The target is an SRPBCC domain-containing protein.

Target sequence: MAKEVASEIDIEASAESVWQELINFSAYPSWNPFVKSIEGTPGKGNKLSILVCPPNNKGMRFKPVVREYEENRKLAWLGHVLFPGIFDGAHSFELVPLSENKTRFVQRETFSGVLLPMFWSKLSTDTHQGFVQMNQALKSRCESK

Starting binder sequence: MREFMREAVRRAYEFMRAKGYLKPGADIEKVLADLARQLVNFFGAPISPEEAKEIFLEVFEELA

This is the structural model for those sequences.
Amino acid sequence: MAKEVASEIDIEASAESVWQELINFSAYPSWNPFVKSIEGTPGKGNKLSILVCPPNNKGMRFKPVVREYEENRKLAWLGHVLFPGIFDGAHSFELVPLSENKTRFVQRETFSGVLLPMFWSKLSTDTHQGFVQMNQALKSRCESK
Amino acid sequence: MREFMREAVRRAYEFMRAKGYLKPGADIEKVLADLARQLVNFFGAPISPEEAKEIFLEVFEELA
């Protein structure tokens, strides 16, 4: 059984401009309140090292594998806790161009695994809060440039 | 919280055993410590990683 957390925000910037901020991993520590860092190359099949810190939490480092990479449109990865099937997360950043200078950013996570039912209620709330915080920070960053 | 964490360990252990993830010679203490740390840190469980590890080891010994 899988459960999903999703969020979106409309950004007054082109999809290309938003994308350049999303893939500029070295800058994440300076602006992103939720995904504190990403290390690695975002190509399909590549492993990343990602530090995710929910609000008021020290956070955890994941080493997921990129499942989708489509320039100016989508970056998605799949990671797990301990072994696959214990607790898995499929995360995506997706851009939907609404006009030349307006883009919808969609952030989504699909959770699954044997431990999910025990943690879902708190996990979904914390994850959604983190998404909202990141979405607002990305919007502010893109619109100030 | 203790019974909640014991159930989490039971589910994880049974799954790992059924899938063959726990090979002979595996460092079970390290596996359980990693699980405990991740559960506390990422999910916000209101106990220390050390306390969670102790619970996990107790359950493992009961199931072994």
């Amino acid at each position: 059984m899988a459960k999903e957390v999703a969020s979106e925000i409309d950004i007054e910037a082109s999809a290309e401009s938003v994308w350049q901020e999303l893939i500029n991993f070295s800058a994440y520590p300076s602006w992103n309140p939720f995904v504190k860092s990403i290390e690695g190359t975002p190509g399909k099949g590549n492993k990343l090292s990602i530090l995710v810190c929910p609000p008021n939490n020290k956070g955890m480092r994941f080493k997921p594998v990129v499942r989708e990479y489509e320039e100016n449109r989508k970056l998605a990865w799949l990671g797990h806790v301990l072994f696959p099937g214990i607790f898995d997360g499929a995360h995506s950043f997706e851009l939907v161009p609404l006009s030349e200078n307006k883009t919808r950013f969609v952030q989504r996570e699909t959770f699954s695994g044997v431990l999910l039912p025990m943690f879902w209620s708190k996990l979904s709330t914390d994850t959604h809060q983190g998404f909202v915080q990141m979405n607002q920070a990305l919007k502010s960053r893109c619109e100030s440039k | 919280m203790r019974e909640f964490m014991r159930e989490a360990v039971r589910r994880a252990y049974e799954f790992m055993r059924a899938k063959g993830y726990l090979k002979p010679g595996a460092d079970i203490e390290k596996v359980l410590a990693d699980l405990a740390r991740q559960l506390v840190n990422f999910f916000g469980a209101p106990i220390s990683p050390e306390e969670a590890k102790e619970i996990f080891l107790e359950v493992f010994e009961e199931l072994a």

All structures and binding outcomes here are computed predictions, not measurements.

## Mutant 1

The binder's Tyr21 touches target Phe83 and Pro84, hydrogen-bonding to the latter's backbone, while its Phe42 meets target Met60, Phe62 and Leu123. Is p.Tyr21Arg + p.Phe42Tyr predicted to bind less or more avidly than the start?

Less avidly, so the start remains the working design. The mutant cannot be placed reliably on the target, leaving no contacts to show which change is responsible.

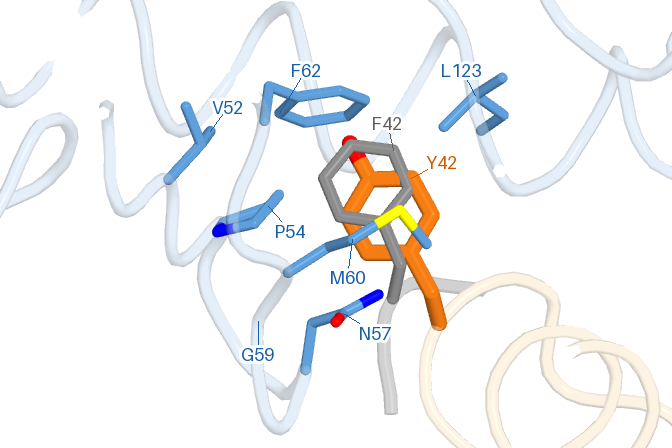
Close-up of p.Phe42Tyr, with the old side chain gray, the new one orange, and target residues including Met60, Phe62 and Leu123 blue. Throughout, dashed lines are the polar contacts of just the one model drawn; only those that persist from model to model count as bonds in the text.

## Mutant 2

Binder Ala8 touches target Met118 and Phe119, and binder Phe43 touches target Phe87 and Phe119. Does p.Ala8Tyr + p.Phe43Val hold on more tightly in the model?

Seemingly not; its predicted grip stays similar, and neither change is kept. Tyr8 meets target Pro117 and Met118, and Val43 meets target Phe119 and Leu123. Neighboring contacts rearrange, so gains may offset losses.

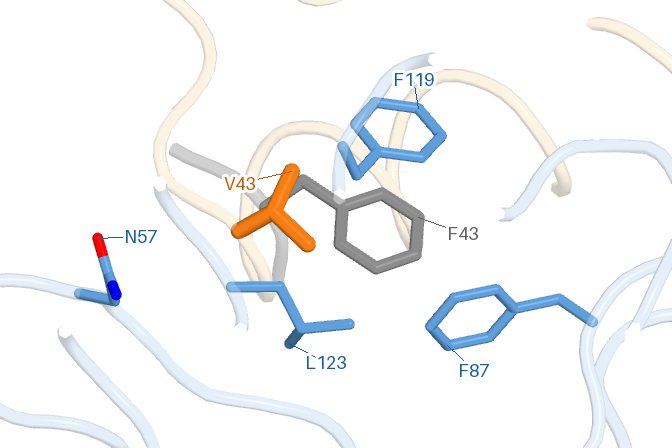
The p.Phe43Val change beside target Phe87, Phe119 and Leu123.

## Mutant 3

Binder Phe15 lies against target Gly85, Ile86 and Val114, and binder Leu35 against target Leu82. Is p.Phe15Asp + p.Leu35Met predicted to be the better binder?

No, predicted worse, and it is dropped. No dependable bound arrangement emerges. A charged aspartate may suit this nonpolar patch poorly, though Met35 could also contribute.

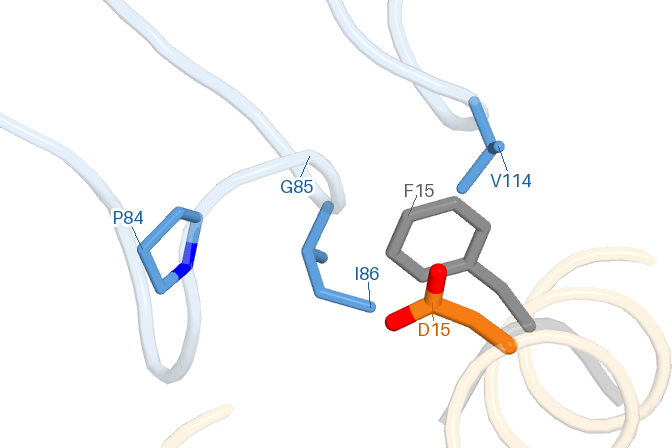
The p.Phe15Asp change, overlaid on the earlier design's pose, near target Gly85, Ile86 and Val114.

## Mutant 4

Neither Ala26, in a binder loop, nor Val31, in its second helix, touches the target consistently. Would you expect p.Ala26Leu + p.Val31Ala to bind less or more avidly?

More avidly, by prediction, and it becomes the working design. Leu26 reaches target Phe83, while Ala31 grazes target Leu82. Binder Asn41 gains a backbone hydrogen bond with target Lys58, and binder Phe42 meets target Pro54. Covering the Phe83 ring with leucine may help, but neither change is tested alone.

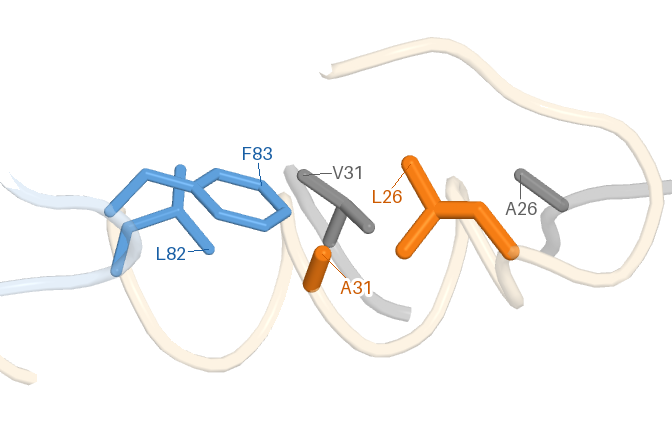
The p.Ala26Leu + p.Val31Ala changes with target Leu82 and Phe83.

## Mutant 5

Val9, in the binder's first helix, makes no lasting contact with the target. Does p.Val9Gly tighten the modelled hold?

Seemingly yes; predicted binding improves, and the change is kept. Gly9 also lacks a lasting partner, so the contacts do not explain the gain.

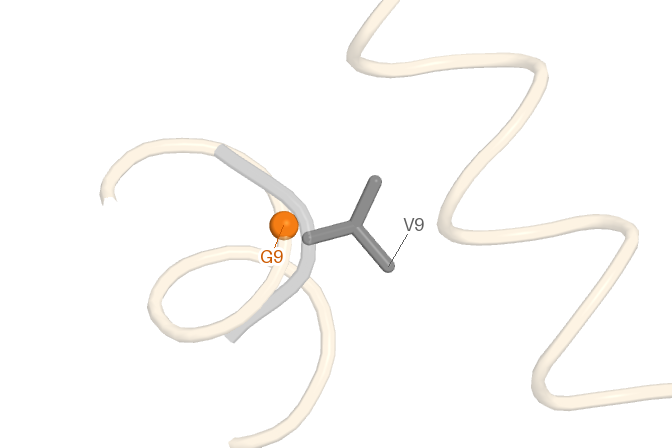
The p.Val9Gly change, with no target residue near enough to draw.

## Mutant 6

Binder Phe15 rests on target Gly85, Ile86 and Val114, and binder Leu26 on target Phe83. Is p.Phe15Ile + p.Leu26His predicted to bind better?

No, predicted far worse, and it is set aside. Ile15 keeps the same partners, but His26 loses hold of target Phe83. Binder Met16 also leaves target Leu82, and binder Tyr21 loses its hydrogen bond to target Pro84. Reduced nonpolar cover over this target loop is a plausible cause.

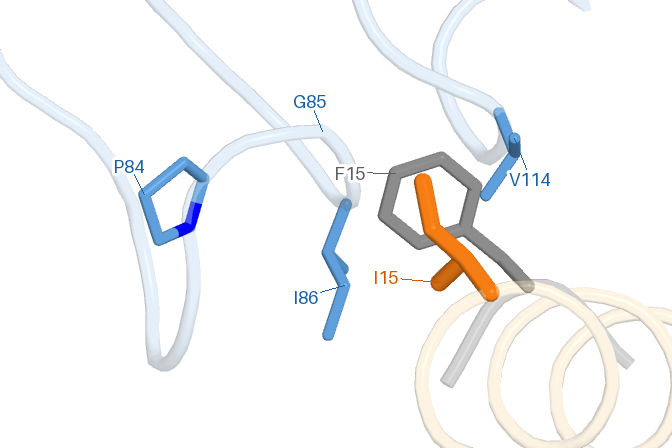
The p.Phe15Ile change beside target Pro84, Gly85, Ile86 and Val114.

## Mutant 7

Binder Ala8 touches target Met118, while binder Asn41 forms backbone-to-backbone hydrogen bonds with target Lys58 and Gly59. Is p.Ala8Met + p.Asn41Val computed to bind less or more avidly?

Less avidly, so the working design stands. Met8 adds target Leu115 and Phe119, but Val41 only brushes target Asn57 and Gly59. The lost backbone bonds may outweigh the extra nonpolar contact.

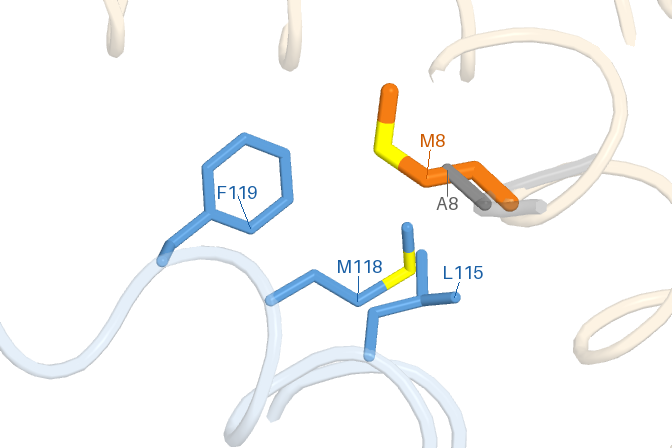
The p.Ala8Met change with target Leu115, Met118 and Phe119.

## Mutant 8

Leu39, in the binder's second helix, sits against target Leu115 and Phe119. Does p.Leu39Phe have a tighter predicted hold?

Seemingly not; its modelled grip loosens, and leucine stays. Phe39 retains only target Phe119, and binder Phe43 loses target Leu123. The larger, rigid ring probably fits this space less well.

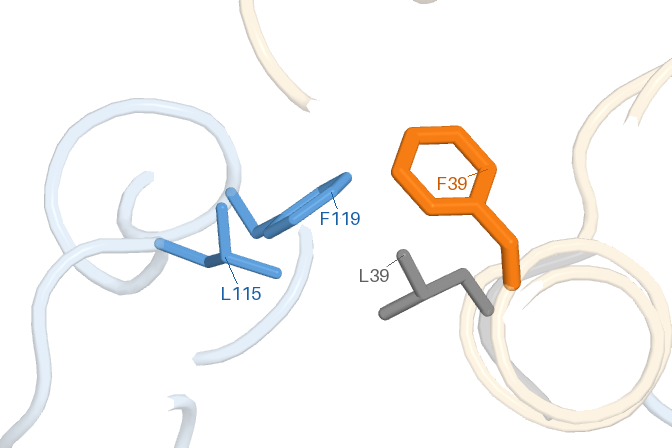
The p.Leu39Phe change beside target Leu115 and Phe119.

## Mutant 9

Binder Phe15 contacts target Gly85, Ile86 and Val114, and binder Phe42 contacts target Pro54, Met60 and Leu123. Is p.Phe15His + p.Phe42Tyr predicted to be the better binder?

Yes, predicted better, and both changes carry forward. His15 keeps those partners and hydrogen-bonds to the backbone of target Pro84, as binder Tyr21 gives up its own bond there. Tyr42 adds target Val52 and Gly59. Both rings seem to preserve packing while adding polarity, and either could drive the gain. In hindsight, Arg21 is the likelier liability in mutant 1.

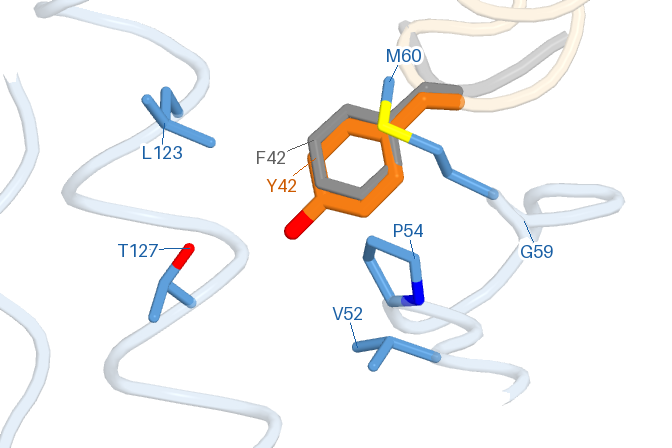
The p.Phe42Tyr change among target Val52, Pro54, Gly59, Met60 and Leu123.

## Mutant 10

Binder Arg11 lies along target Val114, Leu115 and Met118 and hydrogen-bonds to the Val114 backbone. Would you expect p.Arg11Met to bind less or more avidly?

Less avidly, the model predicts, so arginine stays. Met11 still touches target Val114 and Met118 but loses Leu115 and the hydrogen bond. Methionine can mimic arginine's nonpolar stem but lacks its bond-donating tip, which probably matters here.

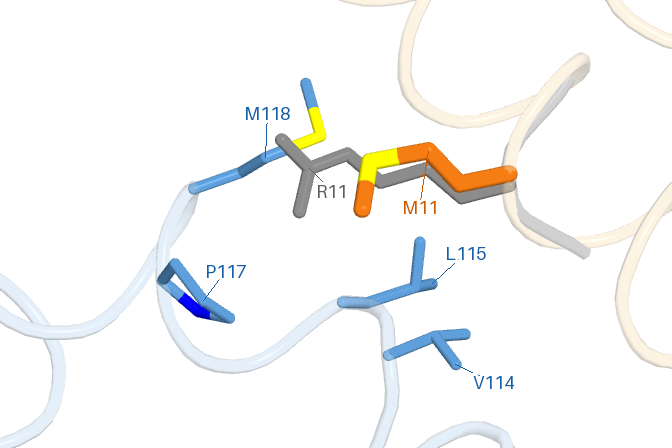
The p.Arg11Met change near target Val114, Leu115 and Met118.

## Mutant 11

Binder Leu26 touches target Phe83, and binder Phe43 nestles among target Phe87, Phe119 and Leu123. Does p.Leu26Val + p.Phe43Gln hold on more tightly in the model?

Seemingly not; its predicted grip loosens greatly, and it is dropped. Val26 only skims target Phe83, and Gln43 scarcely reaches target Phe119 and Lys122. Binder Asn41 loses its backbone bonds too. A new hydrogen bond from binder Tyr42 to target Asp126 apparently cannot offset these losses.

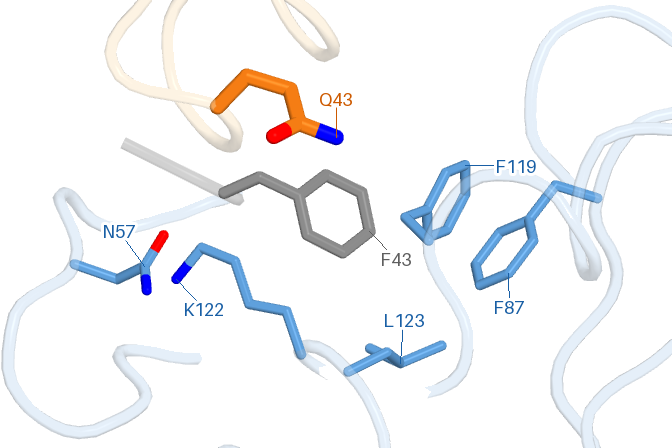
The p.Phe43Gln change with target Phe87, Phe119, Lys122 and Leu123.

## Mutant 12

Binder Phe4 covers target Met118 and Phe119, while binder Asn41 pairs its backbone with target Lys58 and Gly59. Is p.Phe4Arg + p.Asn41Arg predicted to bind better?

No, predicted worse, and neither change is kept. Arg4 hydrogen-bonds to the backbone of target Met118 but loses Phe119, and Arg41 bonds only to the backbone of target Gly59. These bonds may be poor substitutes for aromatic packing and backbone pairing.

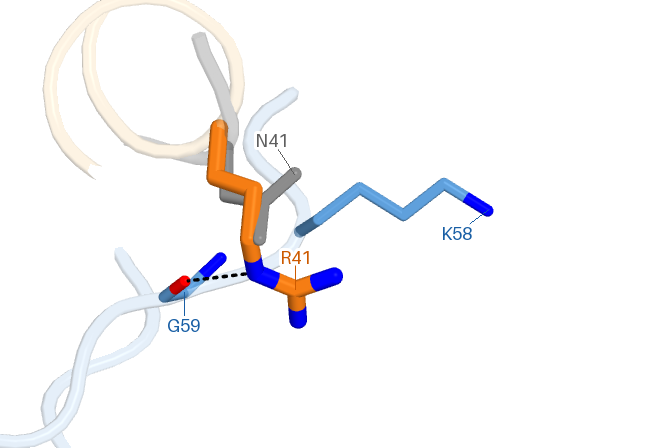
The p.Asn41Arg change beside target Lys58 and Gly59.

## Mutant 13

Binder Ala8 meets target Met118, and binder Ala12 lightly brushes target Ile86, Val114 and Leu115. Is p.Ala8Leu + p.Ala12Leu computed to bind less or more avidly?

Far less avidly, so both alanines stay. Leu8 reaches target Leu115, Met118 and Phe119, and Leu12 meets target Ile86. However, binder Arg11 no longer lies against target Val114 and Leu115, and binder Met16 leaves target Leu82. The combined bulk may keep the first helix from seating closely.

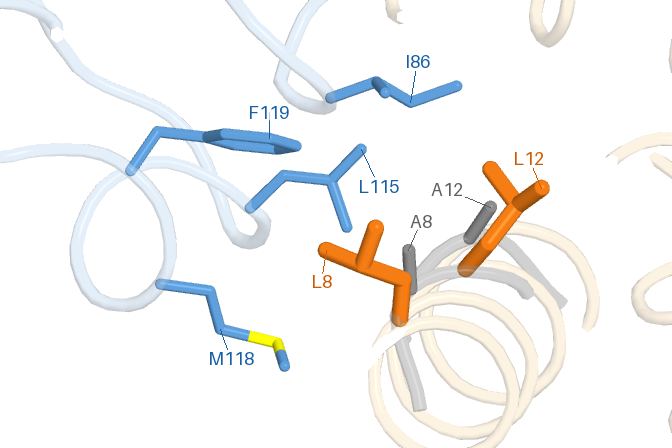
The p.Ala8Leu + p.Ala12Leu changes with target Ile86, Leu115, Met118 and Phe119.

## Mutant 14

Binder Phe4 contacts target Met118 and Phe119, and binder Glu7 touches the same methionine. Does p.Phe4Glu + p.Glu7Met tighten the modelled hold?

Seemingly not; its predicted grip loosens, and the working design stands. Glu4 just grazes target Met118, Met7 keeps that contact, and binder Met5 picks up target Phe119. As in mutant 12, trading the ring at position 4 for a charge may be costly, though neither mutant isolates this.

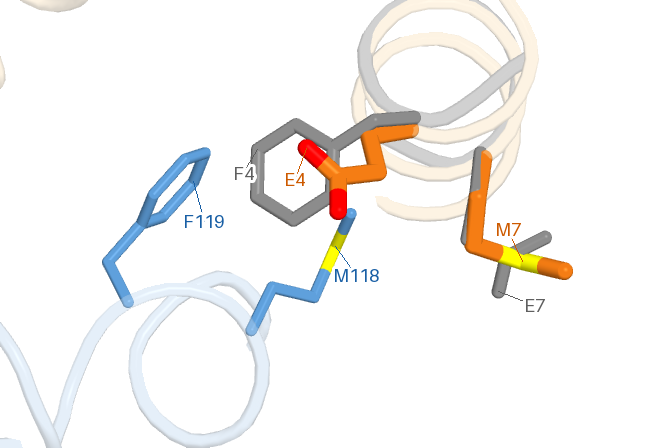
The p.Phe4Glu + p.Glu7Met changes near target Met118 and Phe119.

## Mutant 15

Binder Gln38 touches target Met60 and Val81 and hydrogen-bonds to the backbone of target Arg61, while Ala45, in a binder loop, has no regular partner. Is p.Gln38Asp + p.Ala45Leu predicted to be the better binder?

Yes, predicted better, and it becomes the working design. Asp38 retains only target Met60, while Leu45 reaches target Phe119. The new nonpolar contact may outweigh the lost bond, but the two effects cannot be separated.

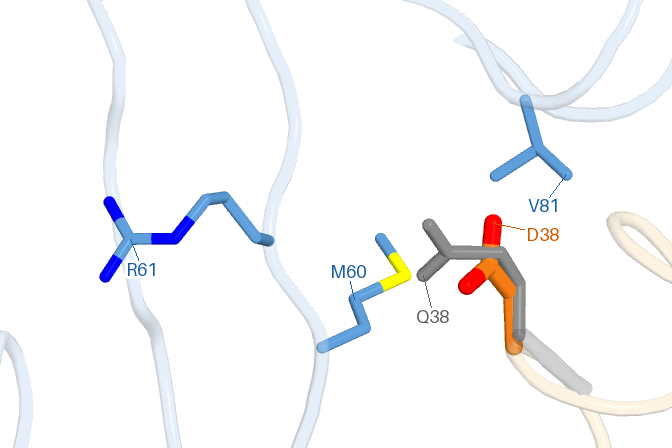
The p.Gln38Asp change beside target Met60, Arg61 and Val81.

## Mutant 16

Binder His15 bonds to target Pro84 and touches target Gly85, Ile86 and Val114, while binder Met16 rests on target Leu82 and Phe83. Would you expect p.His15Asp + p.Met16Gly to bind less or more avidly?

Less avidly, by prediction, and it is set aside. Asp15 keeps target Ile86 and Val114 but lacks the hydrogen bond, and Gly16 only skims target Phe83 and Ile86. The smaller residues probably cover this greasy loop less well.

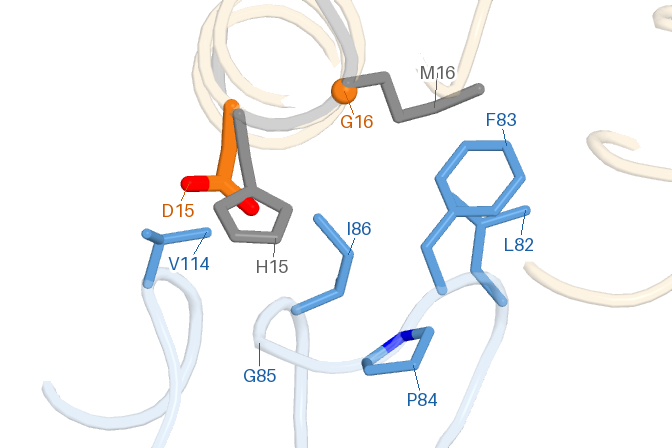
The p.His15Asp + p.Met16Gly changes with target Leu82 through Ile86 and Val114.

## Mutant 17

Glu7, in the binder's first helix, leans on target Met118. Does p.Glu7Asp have a tighter predicted hold?

Seemingly not; its modelled grip stays similar, and glutamate remains. Asp7 still reaches target Met118, suggesting that either acid is long enough.

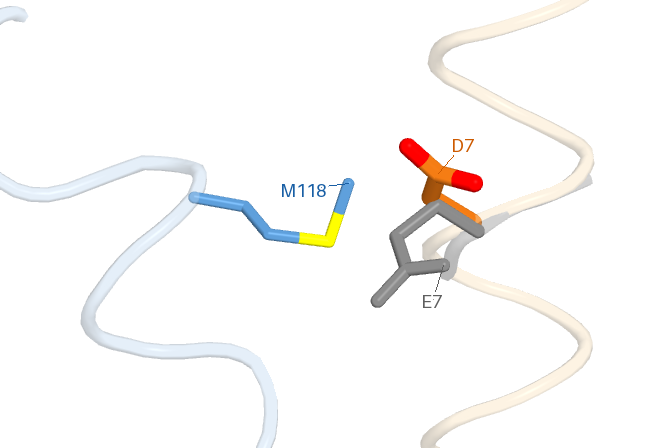
The p.Glu7Asp change beside target Met118.

## What the predictions favor

The best design overall is mutant 15, predicted to bind far better than the start. It carries p.Val9Gly + p.Phe15His + p.Ala26Leu + p.Val31Ala + p.Gln38Asp + p.Phe42Tyr + p.Ala45Leu, and its interface is modelled with confidence.

Final binder sequence: MREFMREAGRRAYEHMRAKGYLKPGLDIEKALADLARDLVNYFGLPISPEEAKEIFLEVFEELA

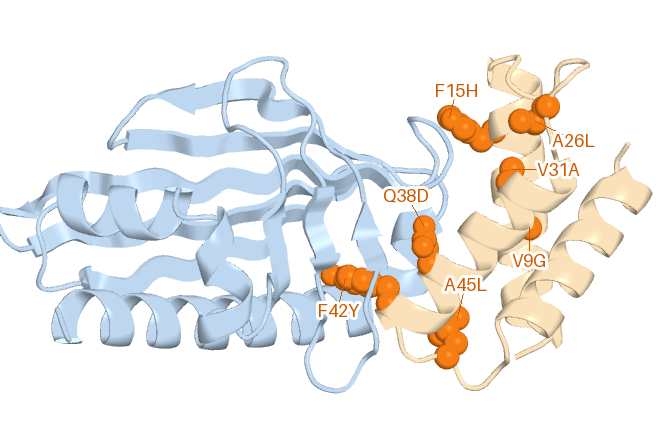
The whole final complex, with the target pale blue, the binder pale orange, and side chains that differ from the start as orange spheres.

The predictions favor nonpolar cover for the target's helical patch of Leu115, Met118, Phe119 and Leu123, supplied by binder Phe4, Leu39, Phe43 and Leu45. Along the target loop from Leu82 to Ile86, they favor a hydrogen-bonding ring at binder position 15, supported by the largely nonpolar Met16, Tyr21 and Leu35. Leucine also appears preferred at binder position 26, although its contact with target Phe83 is not evident in the final model.

The favored polar contacts go to the target's backbone: binder Arg11 to Val114, binder His15 to Pro84, and the main chain of binder Asn41 to Lys58 and Gly59. Alongside, binder Tyr42 lays an aromatic side chain against target Val52, Pro54 and Met60.

The predictions argue against methionine at binder position 11 and phenylalanine at 39. With less certainty, because these changes come in pairs, they also disfavor charge at 4 or 21, aspartate at 15, glycine at 16, valine or arginine at 41, glutamine at 43, and added bulk at 8 and 12 together.